# Fitting a helical minibinder to MsrA

The surface we are looking at belongs to bacterial peptide methionine sulfoxide reductase, MsrA. It combines a patch of aromatic and aliphatic side chains, presented by helices, with a loop carrying acidic residues. Our 66-residue minibinder lays two helices across it.

Here is the target: MEKEAIFAGGCFWCIEAAFVDMEGVLEVTSGYTDHYEAVKVVYDPDKVAYEKLLERFWQQIDPTDPNGQFADVGPQYRTAIFYADDAQKRAAEKSRDELDRSGKFEEPIVTEILPVGEFYPAEDYHQEYYRKNPTHYKLYKAGSGREGYIKKTWGKD

And here is the starting binder: MTEEEERRVEARLAKIRAVKAAFDEYKRRNPDDSDDYRHFDAFLRERIEALQRRLRALREARREAQ

In silico complex, binder last:
């Protein structure tokens, strides 16, 4: 049975792109929940575990930034994981605790773990922006500082 | 660490201004009347404006704390 995971990691163009090629991910939609830019990931739990989605998510964000993500400043660009059930909540909390204990970051992890609410898809031109406008997308991802951050922190995109 | 955040925001602003300049040059070399150019231009301008507001707020807060 298909499941849904919702993540806020700043600019949803970049977060959507991070999930679209994962085996077991069936659909990724950029949109809004509460005041956050977010993505909704529809996945087959028999092909990809929620924990693998969490690993991918942590690799895309600066989890210590309370004011936004890279060049995206504002409350809608804060990082969050929205859980749909107790299993997702516990997995998200466990992954955050493990990352915090790892010593990888000099500042505390501030990514929120929140219950899922209503999700509102963004306008069509936002969907699959990395594919529809690859030059614009690459220019922004590099110029915003996200690409360099990912390389410095994780060694690769 | 208001001073560190201020420097970080200044660096981000400089990078996005460089992206905007590169895109303006790209548009001159590749003229197009598509909505995609208009959307991306607006997107970059919005980020520049937001970073400028954040920077002004950080500088104001530091002055008030002195």
């Amino acid at each position: 049975m298909e499941k849904e995971a919702i993540f806020a990691g700043g600019c949803f163009w970049c977060i959507e792109a991070a999930f679209v090629d994962m085996e077991g991910v069936l659909e990724v939609t950029s949109g809004y929940t509460d005041h956050y830019e977010a993505v909704k990931v529809v996945y087959d739990p028999d092909k990809v575990a929620y924990e693998k989605l969490l690993e991918r998510f942590w690799q895309q964000i600066d989890p210590t930034d309370p004011n936004g993500q890279f060049a995206d400043v504002g409350p809608q660009y804060r990082t969050a994981i929205f859980y749909a059930d107790d299993a997702q909540k516990r997995a998200a909390e466990k992954s955050r605790d493990e990352l915090d204990r790892s010593g990888k970051f000099e500042e505390p992890i501030v990514t929120e773990i929140l219950p899922v609410g209503e999700f509102y898809p963004a306008e069509d031109y936002h969907q699959e922006y990395y594919r529809k406008n690859p030059t614009h997308y690459k220019l922004y991802k590099a110029g915003s500082g996200r690409e360099g951050y990912i390389k410095k922190t994780w060694g690769k995109d | 660490m208001t001073e560190e955040e201020e420097r970080r925001v200044e660096a981000r602003l400089a990078k996005i201004r460089a992206v905007k300049a590169a895109f303006d040059e790209y548009k001159r070399r590749n003229p197009d009347d598509s909505d995609d150019y208009r959307h991306f231009d607006a997107f970059l301008r919005e980020r520049i404006e937001a970073l400028q507001r954040r920077l002004r707020a950080l500088r104001e807060a530091r002055r008030e704390a002195q």

Every structure and outcome here is a computed prediction, and none comes from the bench. Each candidate is made from, and compared with, the best design so far, which we call the incumbent. Edits always refer to the binder.

## Helix 2 and the neighbouring loop contacts

We begin with D36Y, and predicted affinity falls. On helix 2, the binder's aspartate rests against target N133. Tyrosine keeps that contact and reaches Y125 and Y129 as well, so the contacts alone don't explain the loss.

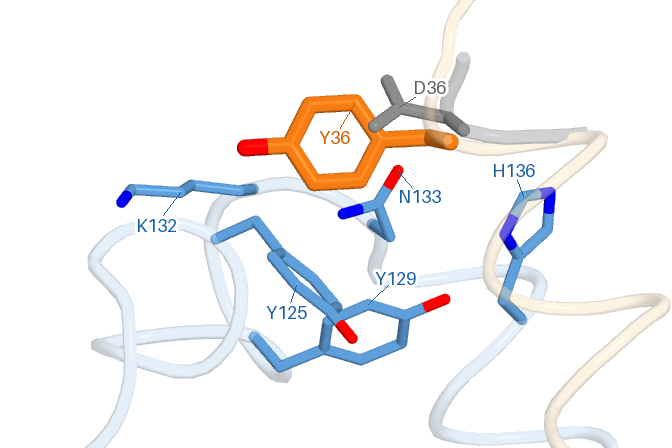
D36Y near target Y125, Y129 and N133, with the old side chain in gray, the new one in orange and target residues in blue. In every panel, a dashed line is a polar contact in that particular model; the text follows the consensus of the predictions, so the two can differ.

Now take R12Y + D36Y: predicted affinity is about level with the incumbent's. On helix 1, R12 forms a salt bridge with target D65 and a hydrogen bond to the F70 backbone. Tyrosine gives up both and lies against F70 and A71. Since D36Y alone is a setback, replacing R12 seems to compensate.

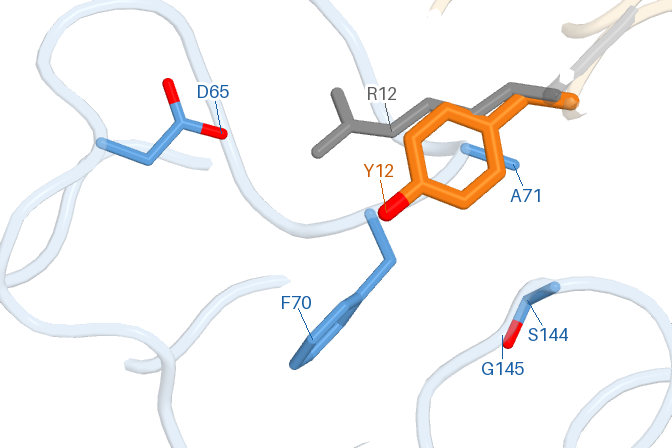
R12Y with target D65, F70 and A71.

With K15H + Y37F, predicted affinity falls sharply. Beforehand, binder K15 only grazes target G143, while Y37 leans on H136. The model cannot place this candidate reliably, so we can't tell which edit is responsible.

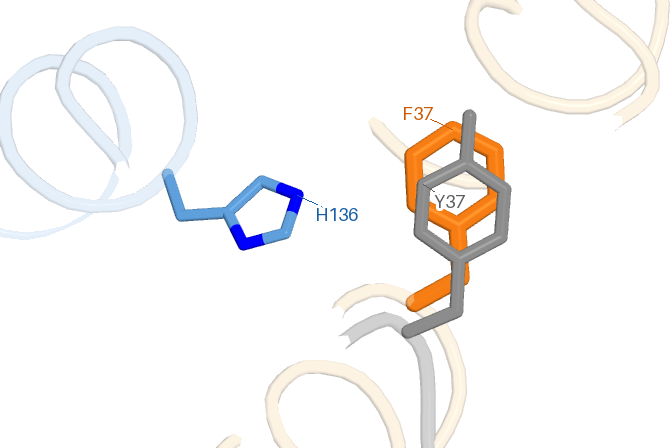
Y37F beside target H136.

R12A + F40N + R47F brings a steep fall in predicted affinity, again without a dependable pose. Besides removing R12, it takes away the ring that sits against target W13, H136 and Y140, and the arginine that pairs with D72. Losing both hydrophobic packing and charge pairing is a plausible cause.

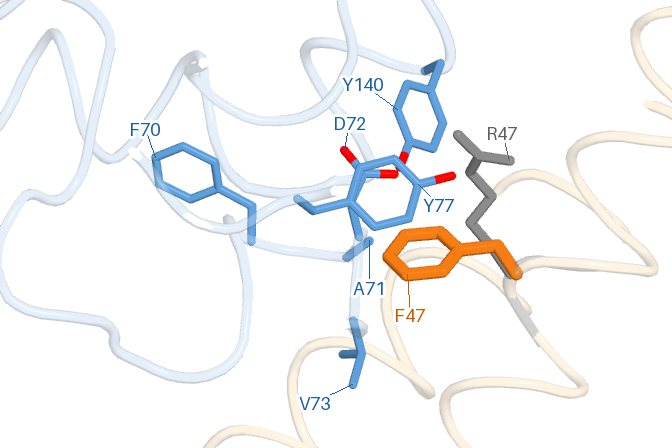
R47F, laid onto the earlier design's pose, with target D72, Y77 and Y140.

What about R12A alone? Predicted affinity rises greatly, and we have a new incumbent. Alanine tucks against target A71, while binder R8, a helical turn away, takes over the D65 salt bridge and the F70 backbone hydrogen bond, and also touches V73. Some packing elsewhere is lost, but R8 may simply be better placed to serve this loop. The previous collapse now points to F40N, R47F or both.

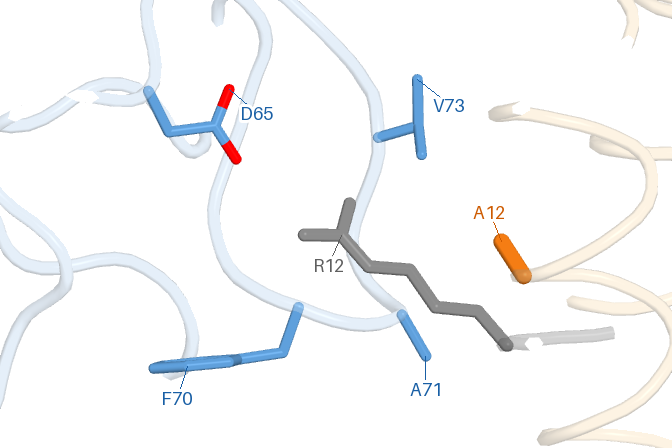
R12A with target D65, F70, A71 and V73.

## Around the aromatic patch

V19I leaves predicted affinity essentially unchanged. The helix 1 valine touches target L139 and G143, while the slightly larger isoleucine touches Y140 and G143. That looks like an even trade, and we keep valine.

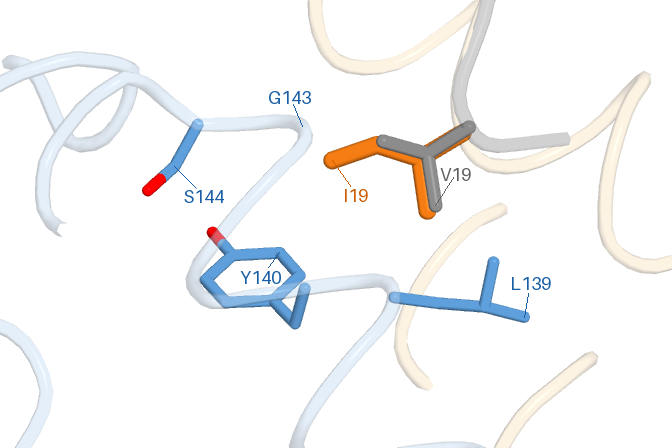
V19I among target L139, Y140 and G143.

For Y26K + F40M + F43W, predicted affinity falls a long way, and no trustworthy pose emerges. In the incumbent, Y26 covers target T135, and both phenylalanines press on W13 and Y140. Methionine and tryptophan are hydrophobic too, so shape may matter here, although the lysine could also be to blame.

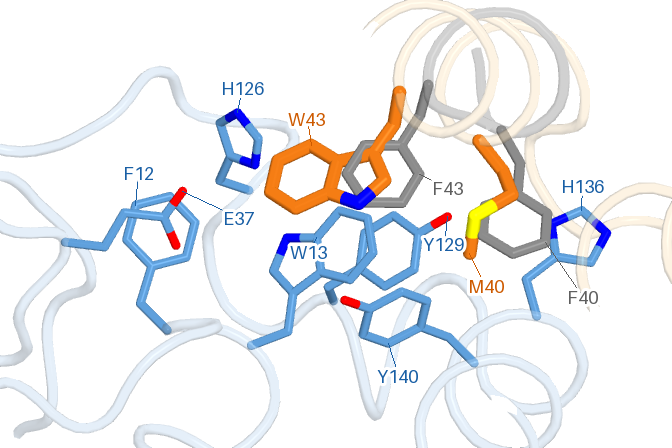
F40M + F43W with target W13, H136 and Y140.

D36H makes little difference to predicted affinity. Histidine keeps the contact with target N133 and adds a hydrogen bond to it. At a site that is probably exposed, such a bond may do little more than replace one with water. The incumbent stays.

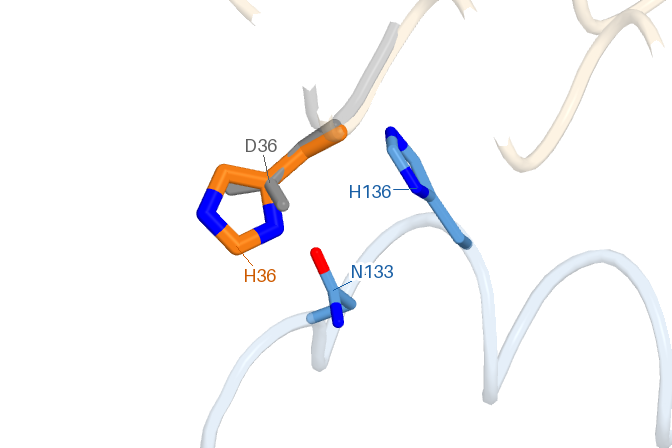
D36H beside target N133 and H136.

Next comes I16Q + F40Y, and predicted affinity falls heavily. Glutamine retains isoleucine's contacts with target A71 and Y140, adding hydrogen bonds to the A71 backbone, D72 and Y140. Tyrosine bonds to the H136 backbone but loses phenylalanine's packing on Y140, and binder F23 slips off L139. The new bonds may not repay the cost of burying polar groups, though we can't divide that cost between the edits.

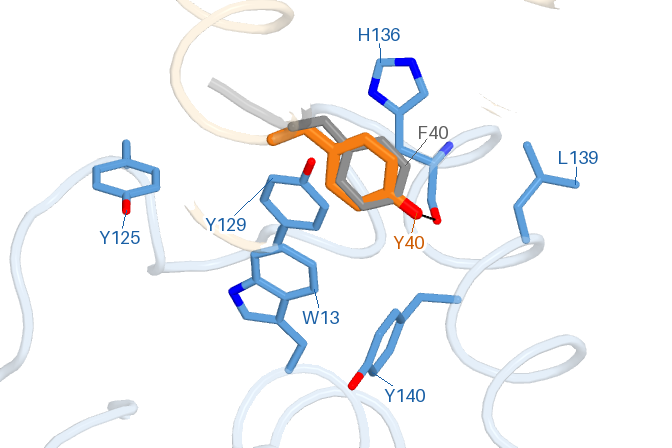
F40Y with target W13, H136 and Y140.

Under F43M, predicted affinity falls. Methionine reaches the same target residues, W13 and Y140, but a flexible chain probably fits those rings less well than a flat phenyl group. Farther off, binder R8 loses its hold on the F70 backbone and V73.

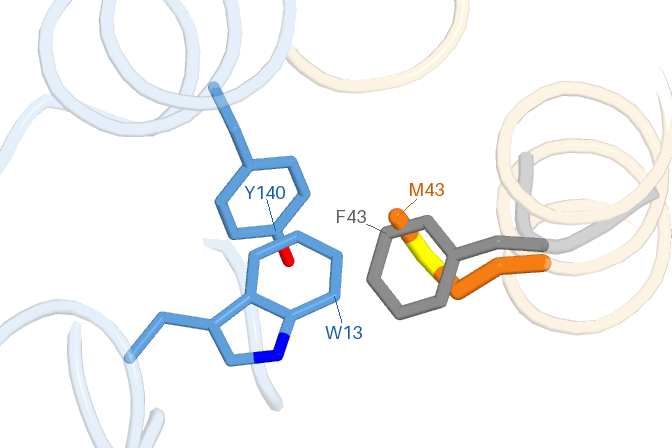
F43M against target W13 and Y140.

## The acidic loop and the flanks

R47N produces a large fall in predicted affinity. The helix 2 arginine makes a salt bridge with target D72 and hydrogen bonds to Y77 and Y140. Short, neutral asparagine hardly reaches D72 or Y77. Binder R8 again loses its F70 and V73 contacts, though E5 now meets N67. This single edit suggests that position 47 needs reach, positive charge or both.

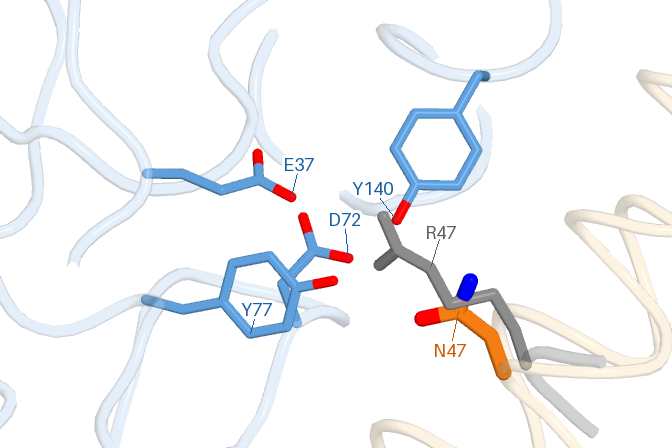
R47N with target D72, Y77 and Y140.

Predicted affinity rises with E5M + H39R, and this candidate becomes the incumbent. Methionine settles against target N67, where glutamate had no steady partner. Arginine replaces histidine against Y125, a ring that can favor a positive neighbour. Both edits also make the binder less negative, which might help near an acidic loop, but neither is tested alone.

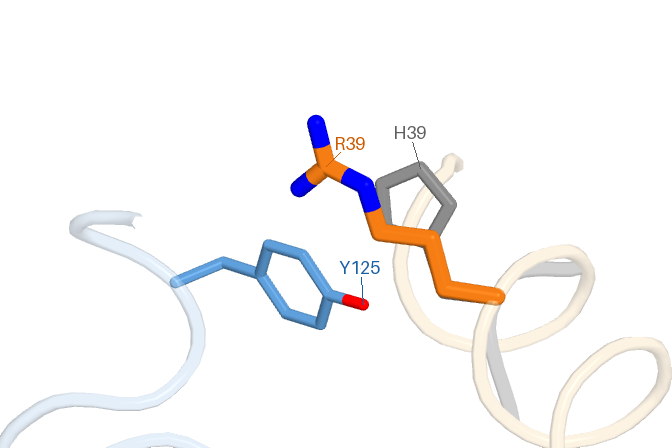
H39R beside target Y125.

Y37D + R47K holds predicted affinity about steady. Aspartate exchanges tyrosine's packing on target H136 for a hydrogen bond. Lysine preserves the D72 salt bridge and hydrogen-bonds to Y77 instead of Y140. Meanwhile, binder K15 gains S144 and V19 loses L139. Lysine appears to be a workable substitute, but the pair is not carried forward.

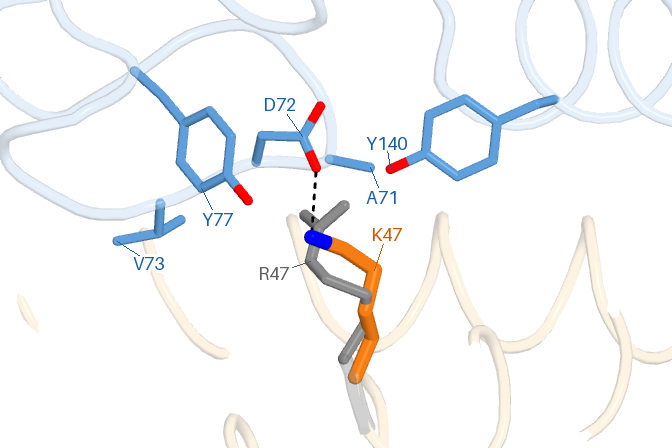
R47K with target D72, Y77 and Y140.

With M1S + D36A + R47K, predicted affinity rises, and all three edits enter the incumbent. Position 1 has no lasting target contact before or after. Alanine only brushes target N133 and H136, while lysine pairs with D72, bonds to Y77 and lies against Y140. Removing the aspartate might help through charge or helix stability, but no edit can be singled out.

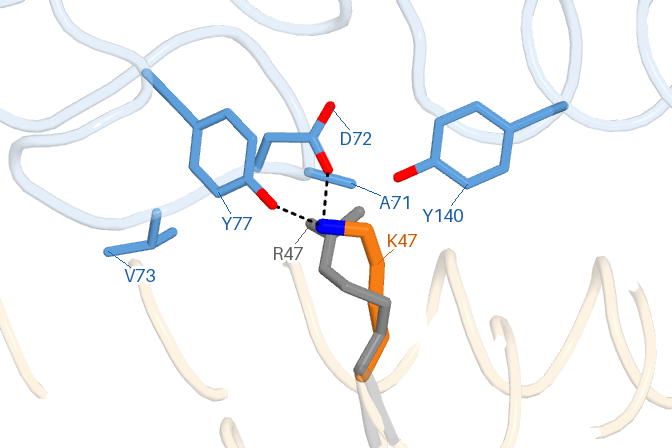
R47K, from the candidate with M1S + D36A, among target D72, Y77 and Y140.

## Along helix 1

After K15R, predicted affinity is much the same. Lysine touches target A71; arginine extends to S144 and G145 too, and hydrogen-bonds to the G143 backbone. Pinning down a flexible side chain may cost about what those contacts return, and lysine stays.

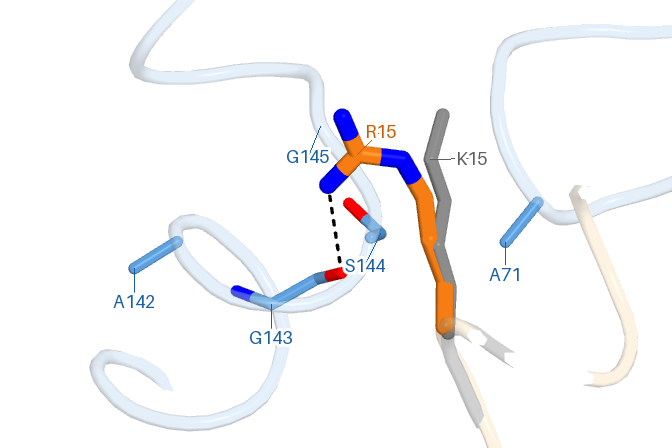
K15R near target A71, G143, S144 and G145.

A12S + F23Y also has no clear effect on predicted affinity. Each edit adds a hydroxyl. Serine still sits against target A71, and tyrosine keeps phenylalanine's contacts with H136 and L139 while hydrogen-bonding to H136. With the packing preserved, the pair seems tolerated, but it is not adopted.

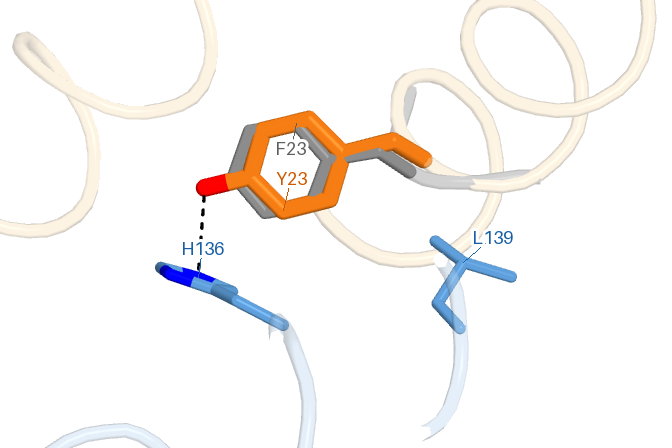
F23Y beside target H136 and L139.

F23E + F40T + K47W sends predicted affinity far down, and the pose becomes uncertain. The incumbent's rings against target W13, H136, L139 and Y140 give way to polar side chains, and D72 loses its positive partner. Any of these losses could contribute.

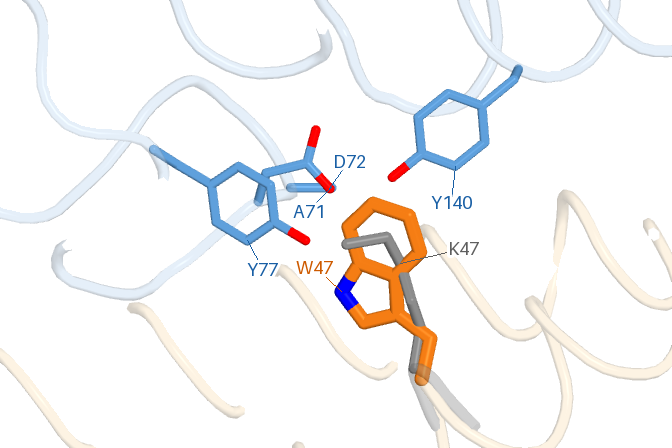
K47W, laid onto the earlier design's pose, with target D72, Y77 and Y140.

We return to V19I on the current incumbent, and predicted affinity barely moves. This time isoleucine keeps valine's contacts with target L139 and G143 and adds Y140, while binder R54 lets go of V73. Either branched side chain seems to suit the site, and valine remains.

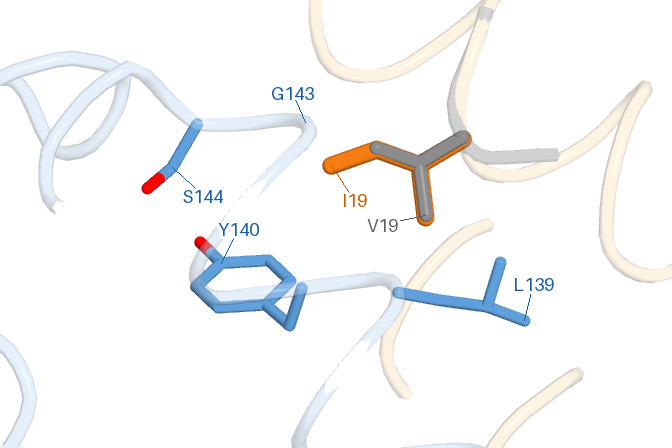
V19I with target L139, Y140 and G143.

## The interface as a whole

The best design carries M1S + E5M + R12A + D36A + H39R + R47K. Its modelled interface is confident, and its predicted affinity is far above that of the start.

Here is its sequence: STEEMERRVEAALAKIRAVKAAFDEYKRRNPDDSDAYRRFDAFLREKIEALQRRLRALREARREAQ

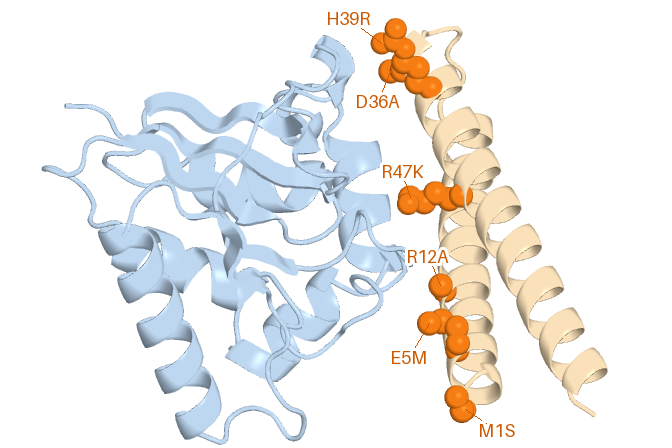
The final complex, with the target in pale blue, the binder in pale orange and side chains that differ from the start as orange spheres.

So what does this target want? The predictions favor a hydrophobic centre, with binder F40 and F43 against target W13 and Y140, supported by I16 and L44. Beside it, they favor valine or isoleucine at 19 and an aromatic ring at 23, near target L139.

At the acidic loop, they favor two positive anchors: binder R8 for target D65, and lysine or arginine at 47 for D72. A small residue at 12 appears to let R8 do its job. On the flanks, binder M5, A36 and R39 are favored only as parts of combinations.

The predictions argue against a short neutral residue at 47, methionine at 43 and tyrosine at 36. Every candidate that replaces F40 fares much worse, though always with other edits present. Extra contacts and hydrogen bonds often bring no predicted gain, so preserve the hydrophobic centre and the placement of the two charges first.